The site on this bacterial four-helix bundle protein poses a mixed chemical problem. Long, positively charged side chains lie near acidic ones, aromatic rings and very small residues, so a nanobody must match both charge and shape across a helical surface. Structures and binding outcomes here are all computed predictions, not measurements.

Target sequence: MKTFRTFRLASKFYKLCRALPLKGTMRDQLLRAASSIALNLAEGRGKSSLKDQRRFFHIALGSLRECQAIFILEELEESPAYKVLDSLGAHLYRLIQNMQ

Starting nanobody: EVQLQASGGGLVQPGGSLRLSCAASGITLSTAIMSWYRQAPGKQREVVATIYPDGTPEYQDSVEGRFTISRDMAKNTVYLQMNSLKPEDTAVYFCNAQRITPYPREYWGQGTQVTVSS

The predicted pose of the binder on its target:
Amino acid sequence: MKTFRTFRLASKFYKLCRALPLKGTMRDQLLRAASSIALNLAEGRGKSSLKDQRRFFHIALGSLRECQAIFILEELEESPAYKVLDSLGAHLYRLIQNMQ
Amino acid sequence: EVQLQASGGGLVQPGGSLRLSCAASGITLSTAIMSWYRQAPGKQREVVATIYPDGTPEYQDSVEGRFTISRDMAKNTVYLQMNSLKPEDTAVYFCNAQRITPYPREYWGQGTQVTVSS
């Protein structure tokens, strides 16, 4: 339930990133990092052990931090996509925190 | 400096209602995970309700359907509406904020006592 909710936010974030006015290498890097959040959430959701789930969720967190950095570098913090990224980060952080 | 001031506790009969308030300063509710925790005598502190920056609520199973977490963004205040109170809800209730960016930080308010007894 909570993982599916977080995945839906990651999916929403990815779609918003596709609509951003970015070009070239930075666009490719953002889309790769953004999709990595969703894909690693999905991968971790399918694992039977908490250790494996945590590993994939930590990879997703790393990709989320990469997205945050790209938004700062491109001065996109005022965009609707960044607001969704912030919410996604809160949900992902709590998922990991609850698995300790 | 982040400050969280919880209020609204008291003594109430079973089946009664109370509304807790947590006025926040130094932190904006749209950027924080806000939670209510409670701690009964001799027990570990437990999360009761959470509201995410996007407004998504989340509840402990034992209170779902009876408690409602909400926010007033203009007042920068989080509420816990507690209905159909039971003796087992007796505890000190604490407001908690977690800010994730730029660094994870956690803040606690002082507790407010809720006592449910006949």

Numbering is sequential along each chain, not by an antibody scheme. Swaps are always in the binder, and the residues they contact are the target's. Each variant is built on and compared with the current lead, initially the starting nanobody.

The first variant combines D54Y and I100K. In CDR2, D54 rests on target S87 and hydrogen-bonds to H91; in CDR3, I100 lies against A90 and Y93. The pair is predicted to destabilize the complex greatly, and no reliable pose emerges. Lost hydrogen bonding or a charge on a nonpolar patch could be responsible.

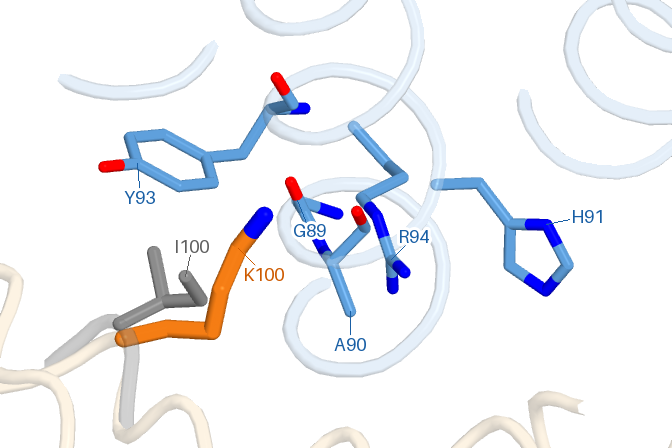
I100K overlaid on the earlier pose near target A90 and Y93, with the old side chain gray, the new one orange and target residues blue. These views use one predicted model apiece and draw its polar contacts as dashes; the text follows the consensus of the predictions, so the two can differ.

S35M, Y52W, D54L and I100V come next. Binder S35 hydrogen-bonds to target R94, and Y52 covers A90, H91 and R94. The predicted interaction suffers badly, leaving the binder's placement uncertain. Methionine and leucine lack the original polar groups, and tryptophan may crowd the helix.

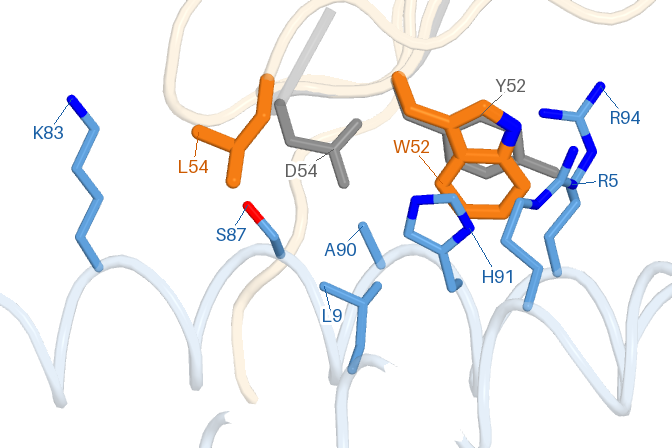
Y52W and D54L overlaid on the earlier pose near target S87, A90, H91 and R94.

Y52D, D54S, T56I and I100T alter three of the same positions plus T56, which leans on target R5 and H91. The set is computed to be highly unfavorable for binding, with no dependable pose. Removing the tyrosine ring plausibly costs packing, though no swap is isolated.

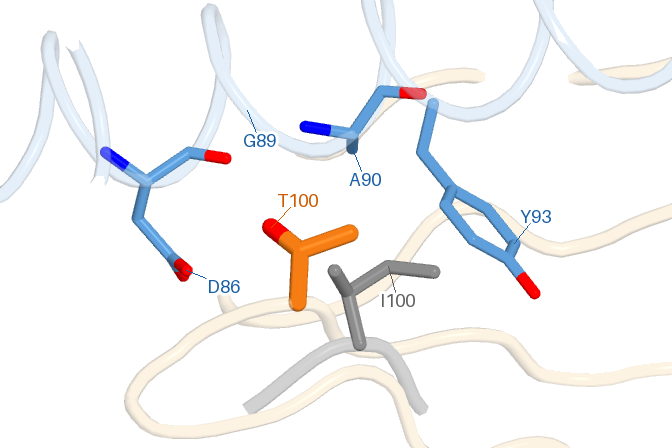
I100T beside target G89, A90 and Y93.

T56S trims that threonine, while Q98Y replaces a CDR3 glutamine hydrogen-bonded to target Q97. For modelled binding, the pair is strongly detrimental. Without a trustworthy pose, the cause remains open.

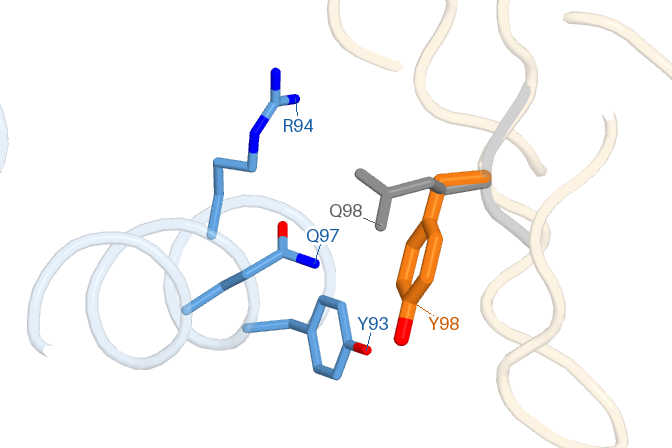
Q98Y overlaid on the earlier pose near target Y93, R94 and Q97.

In CDR1, T31R and I33L replace a threonine that grazes target D86 and an isoleucine lying on A90 and R94. The swaps stabilize the predicted complex, and the variant becomes the current lead. R31 forms a salt bridge with D86, while L33 keeps the old packing. Binder P53 also gains contact with S87, and Q98 a hydrogen bond to R94. Charge pairing is a plausible contributor.

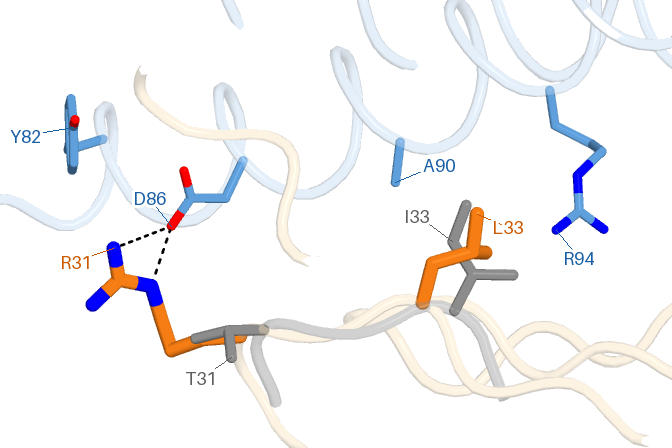
T31R and I33L with target D86, A90 and R94.

R31S and T56S shorten the residues that pair with target D86 and pack on R5 and H91, respectively. The modelled interaction suffers. Both serines only skim those partners, suggesting a loss of reach at either position or both.

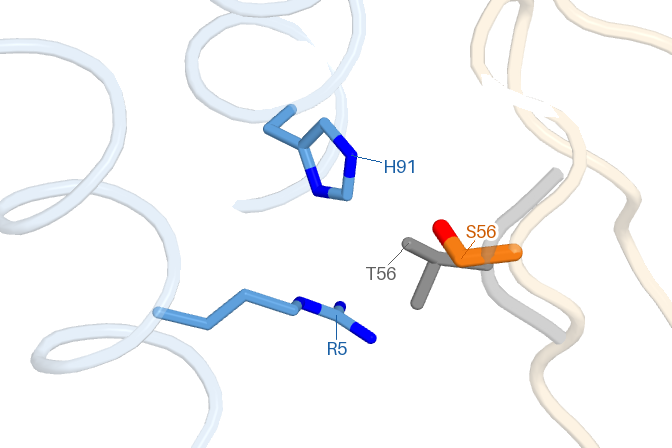
T56S beside target R5 and H91.

T50Q, Y52Q, D54N and E58T rework CDR2, where T50 hydrogen-bonds to target R94 and E58 forms salt bridges with K2 and R5. The combination is predicted to be very unfavorable for binding and yields no settled pose. It removes an aromatic ring and negative charge that probably suit this basic surface.

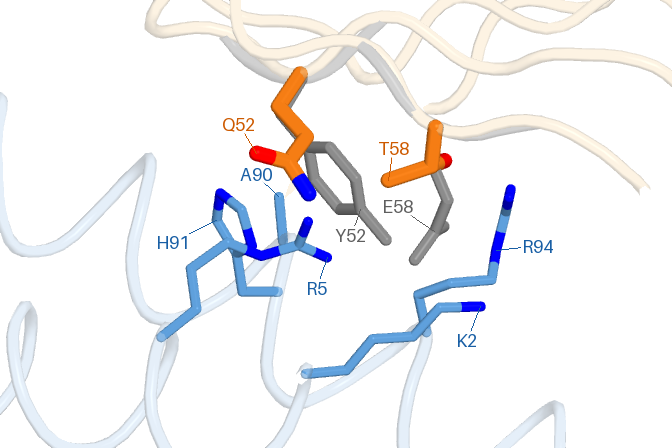
Y52Q and E58T overlaid on the earlier pose near target K2, R5, H91 and R94.

R31L, Y52D, P57T and E58V replace the partners of target D86, of A90, H91 and R94, and of K2 and R5, along with a proline that makes no lasting contact. For predicted binding, the set is severely detrimental, and the pose is unresolved. Giving up salt bridges and ring packing together is a likely cause.

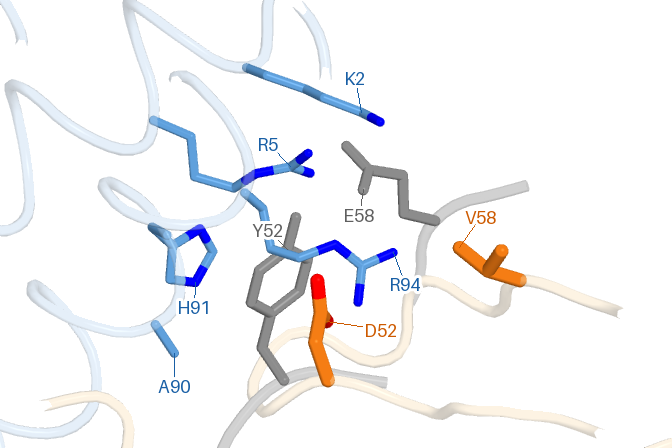
Y52D and E58V with target K2, R5, A90, H91 and R94.

Y52F removes the hydroxyl from the ring over target A90, H91 and R94, and P104G removes a proline resting on Y93. The pair destabilizes the computed complex. F52 retains the ring's contacts, but G104 loses Y93. Binder Q98 shifts its hydrogen bond from R94 to Y93, L33 leaves R94, and T101 loses a hydrogen bond to Q68. Glycine may loosen CDR3, although a role for the hydroxyl cannot be excluded.

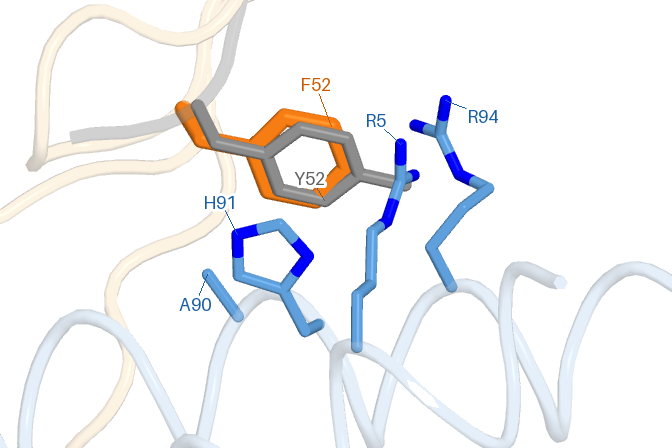
Y52F with target A90, H91 and R94.

E58D shortens the acid facing target K2 and R5, and Q98I replaces the glutamine bonded to R94. The predicted interaction benefits, making this the current lead. D58 keeps the salt bridges, I98 packs against Y93, and the backbone of binder P102 gains a hydrogen bond to R65. Added nonpolar contact with charge pairing preserved may explain the gain.

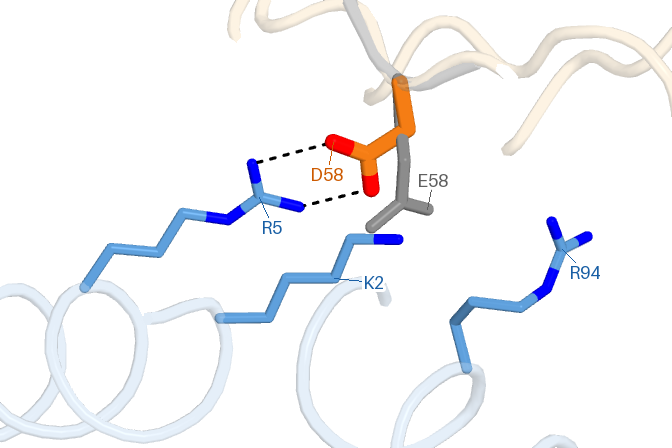
E58D with target K2, R5 and R94.

I100V and P102A shrink an isoleucine spanning target G89, A90 and Y93 and the proline whose backbone bonds to R65. Together they are markedly unfavorable for modelled binding. V100 loses Y93, A102 only brushes R65 and Q68, and binder T101 loses a hydrogen bond to D86. In this setting, the loop appears less well seated.

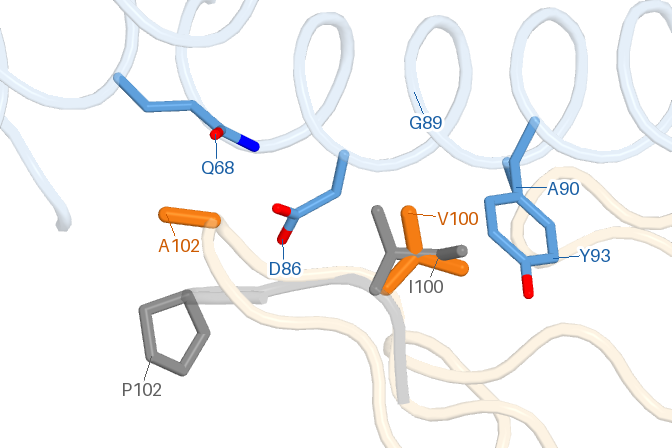
I100V and P102A with target Q68, D86, G89, A90 and Y93.

T50E and D54T change the hydrogen-bond partners of target R94 and H91. For computed binding, the pair is highly detrimental, with no credible pose. Glutamate could complement arginine but may be too long here, and threonine may not reproduce the aspartate's bond.

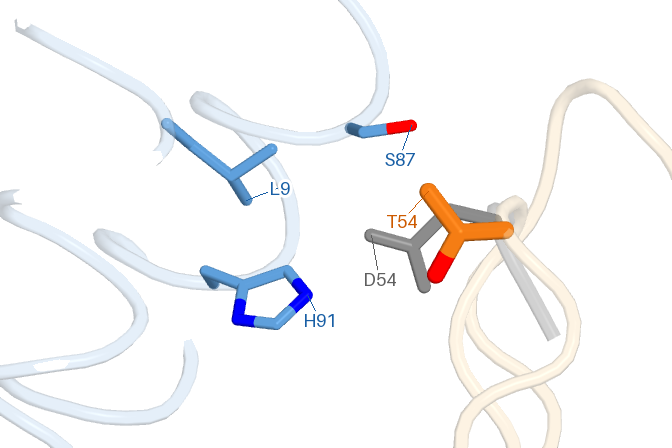
D54T near target L9, S87 and H91.

I100V and P102A return alongside T50S and P104V, which replace a threonine bonded to target R94 and the proline on Y93. The set is predicted to stabilize the complex, and all four swaps enter the current lead. S50 keeps R94, and V104 keeps Y93. V100 packs on G89 and Y93 and bonds through its backbone to Q68, while the A102 backbone bonds to R65; binder T101 again loses D86. T50S, P104V or both thus change how the earlier pair fares, perhaps by letting CDR3 settle differently.

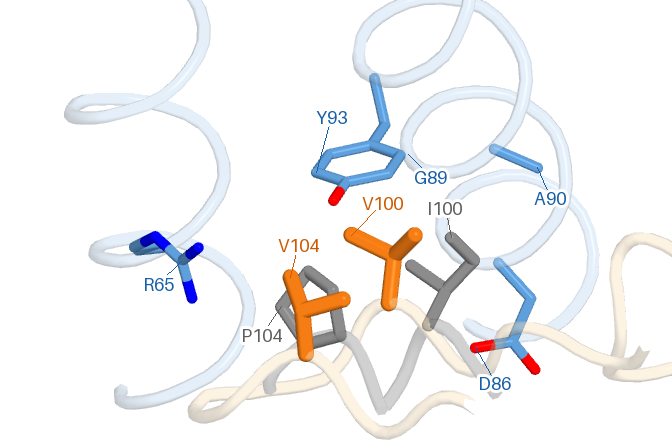
I100V and P104V with target R65, G89, A90 and Y93.

S35E replaces a serine hydrogen-bonded to target R94, and R99L an arginine at the fringe of D86. The modelled interaction suffers greatly. E35 gains a salt bridge to R94, but binder S50 loses its bond there, and L99 makes no stable contact. The new ion pair may disrupt the arrangement around R94, or the lost positive charge near D86 may matter.

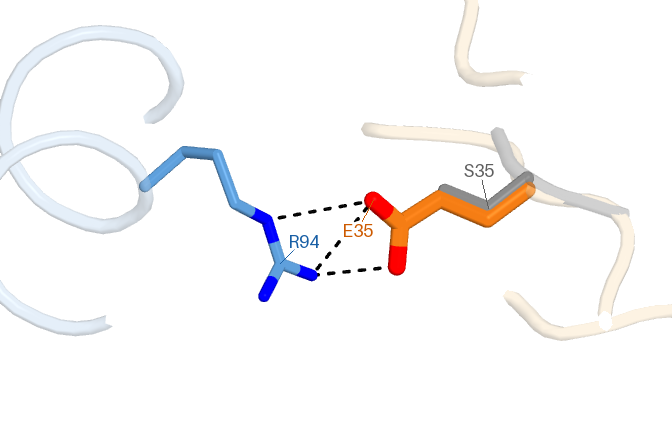
S35E beside target R94.

D58E lengthens the acid paired with target K2 and R5, and V100Y enlarges the valine on G89 and Y93. The pair is predicted to be strongly unfavorable for binding. Yet E58 keeps the salt bridges, and Y100 retains the valine's contacts while reaching L61 and L64 and hydrogen-bonding to R65. The contacts do not explain this result.

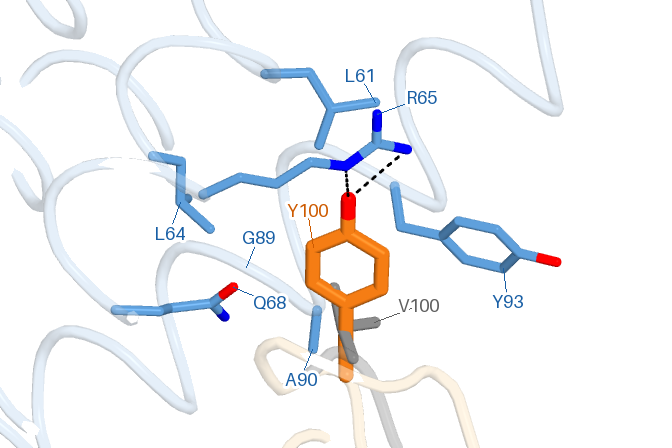
V100Y with target L61, L64, R65, Q68, G89 and Y93.

R31S is now paired with T101G. Binder R31 here bridges to target E78 and D86 and bonds to the E77 backbone, while T101 lightly touches R65 and Q68. For predicted binding, the pair is about neutral, and the current lead stays. S31 retains only marginal contact with D86, but G101 gains a backbone hydrogen bond to R65. Either that compensates, or the arginine matters less than its contacts suggest.

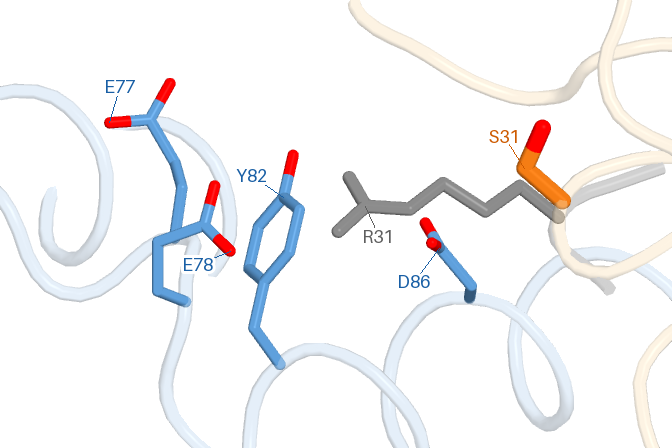
R31S with target E77, E78 and D86.

S35A, P53W, D54S and A102M alter residues that engage, in order, target R94, S87 and A90, S87 and H91, and R65. They sharply destabilize the modelled complex, which has no well-defined pose. Tryptophan may not fit where proline meets the helix, and the original hydrogen bonds may also be missed.

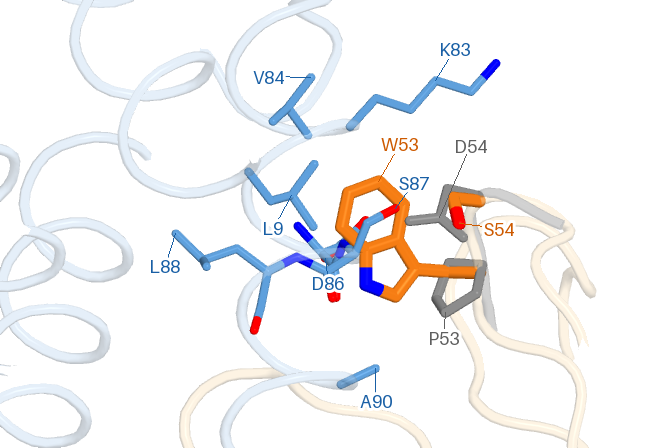
P53W and D54S overlaid on the earlier pose near target D86, S87 and A90.

L29V changes a CDR1 residue with no persistent target contact, and P57A a CDR2 residue that just grazes R5. The predicted interaction benefits, and the variant becomes the current lead. Neither new residue holds a contact with the target, so any effect is probably indirect, perhaps through loop shape.

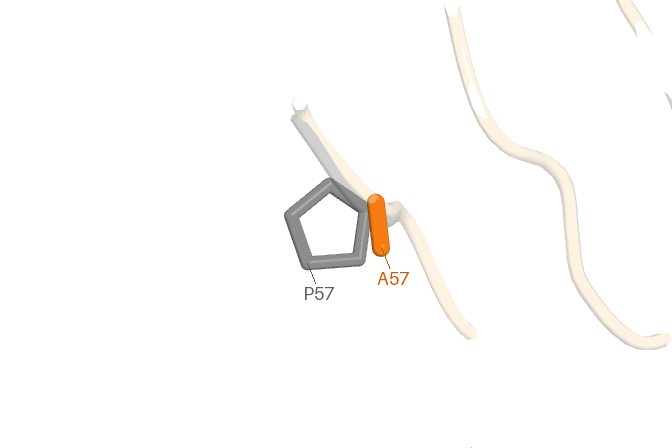
P57A, with no target residue close enough to be drawn.

This variant is the best overall, with a confidently modelled interface and predicted binding far better than the start. It carries L29V, T31R, I33L, T50S, P57A, E58D, Q98I, I100V, P102A and P104V.

Final nanobody: EVQLQASGGGLVQPGGSLRLSCAASGITVSRALMSWYRQAPGKQREVVASIYPDGTADYQDSVEGRFTISRDMAKNTVYLQMNSLKPEDTAVYFCNAIRVTAYVREYWGQGTQVTVSS

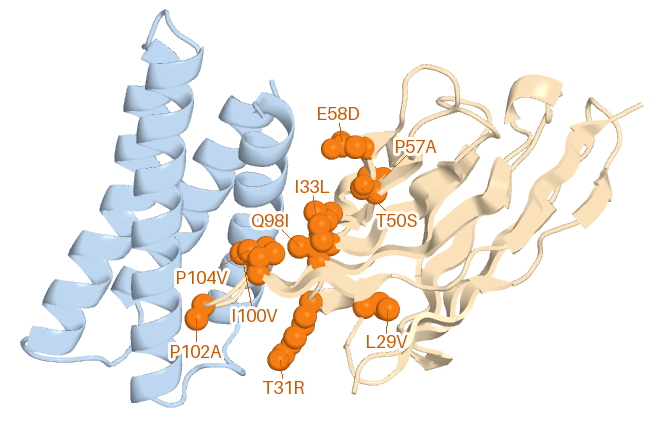
The final complex, with the target pale blue, the binder pale orange and side chains that differ from the start as orange spheres.

The predictions favor a binder centered on the target helix from D86 to R94. Small hydroxyl residues at binder positions 35 and 50 hydrogen-bond to R94, with L33 packed alongside. Binder Y52, P53, D54 and T56 supply ring packing and hydrogen bonding around target S87, A90 and H91. An acid at binder position 58 meets target K2 and R5, while R31 and R99 pair with target E78 and D86, although R31 appears replaceable in at least one setting. In CDR3, moderate aliphatic side chains at 98, 100 and 104 cover target Y93, and the backbone from 100 to 102 bonds to Q68 and R65.

The predictions disfavor variants that replace binder Y52, D54 or S35, remove the acid at 58, lengthen residue 50, or put tyrosine at 98 or 100. Because every variant combines swaps, these are patterns rather than isolated effects. Extra contacts alone do not ensure better predicted binding, and CDR3 swaps are best judged together with their neighbors.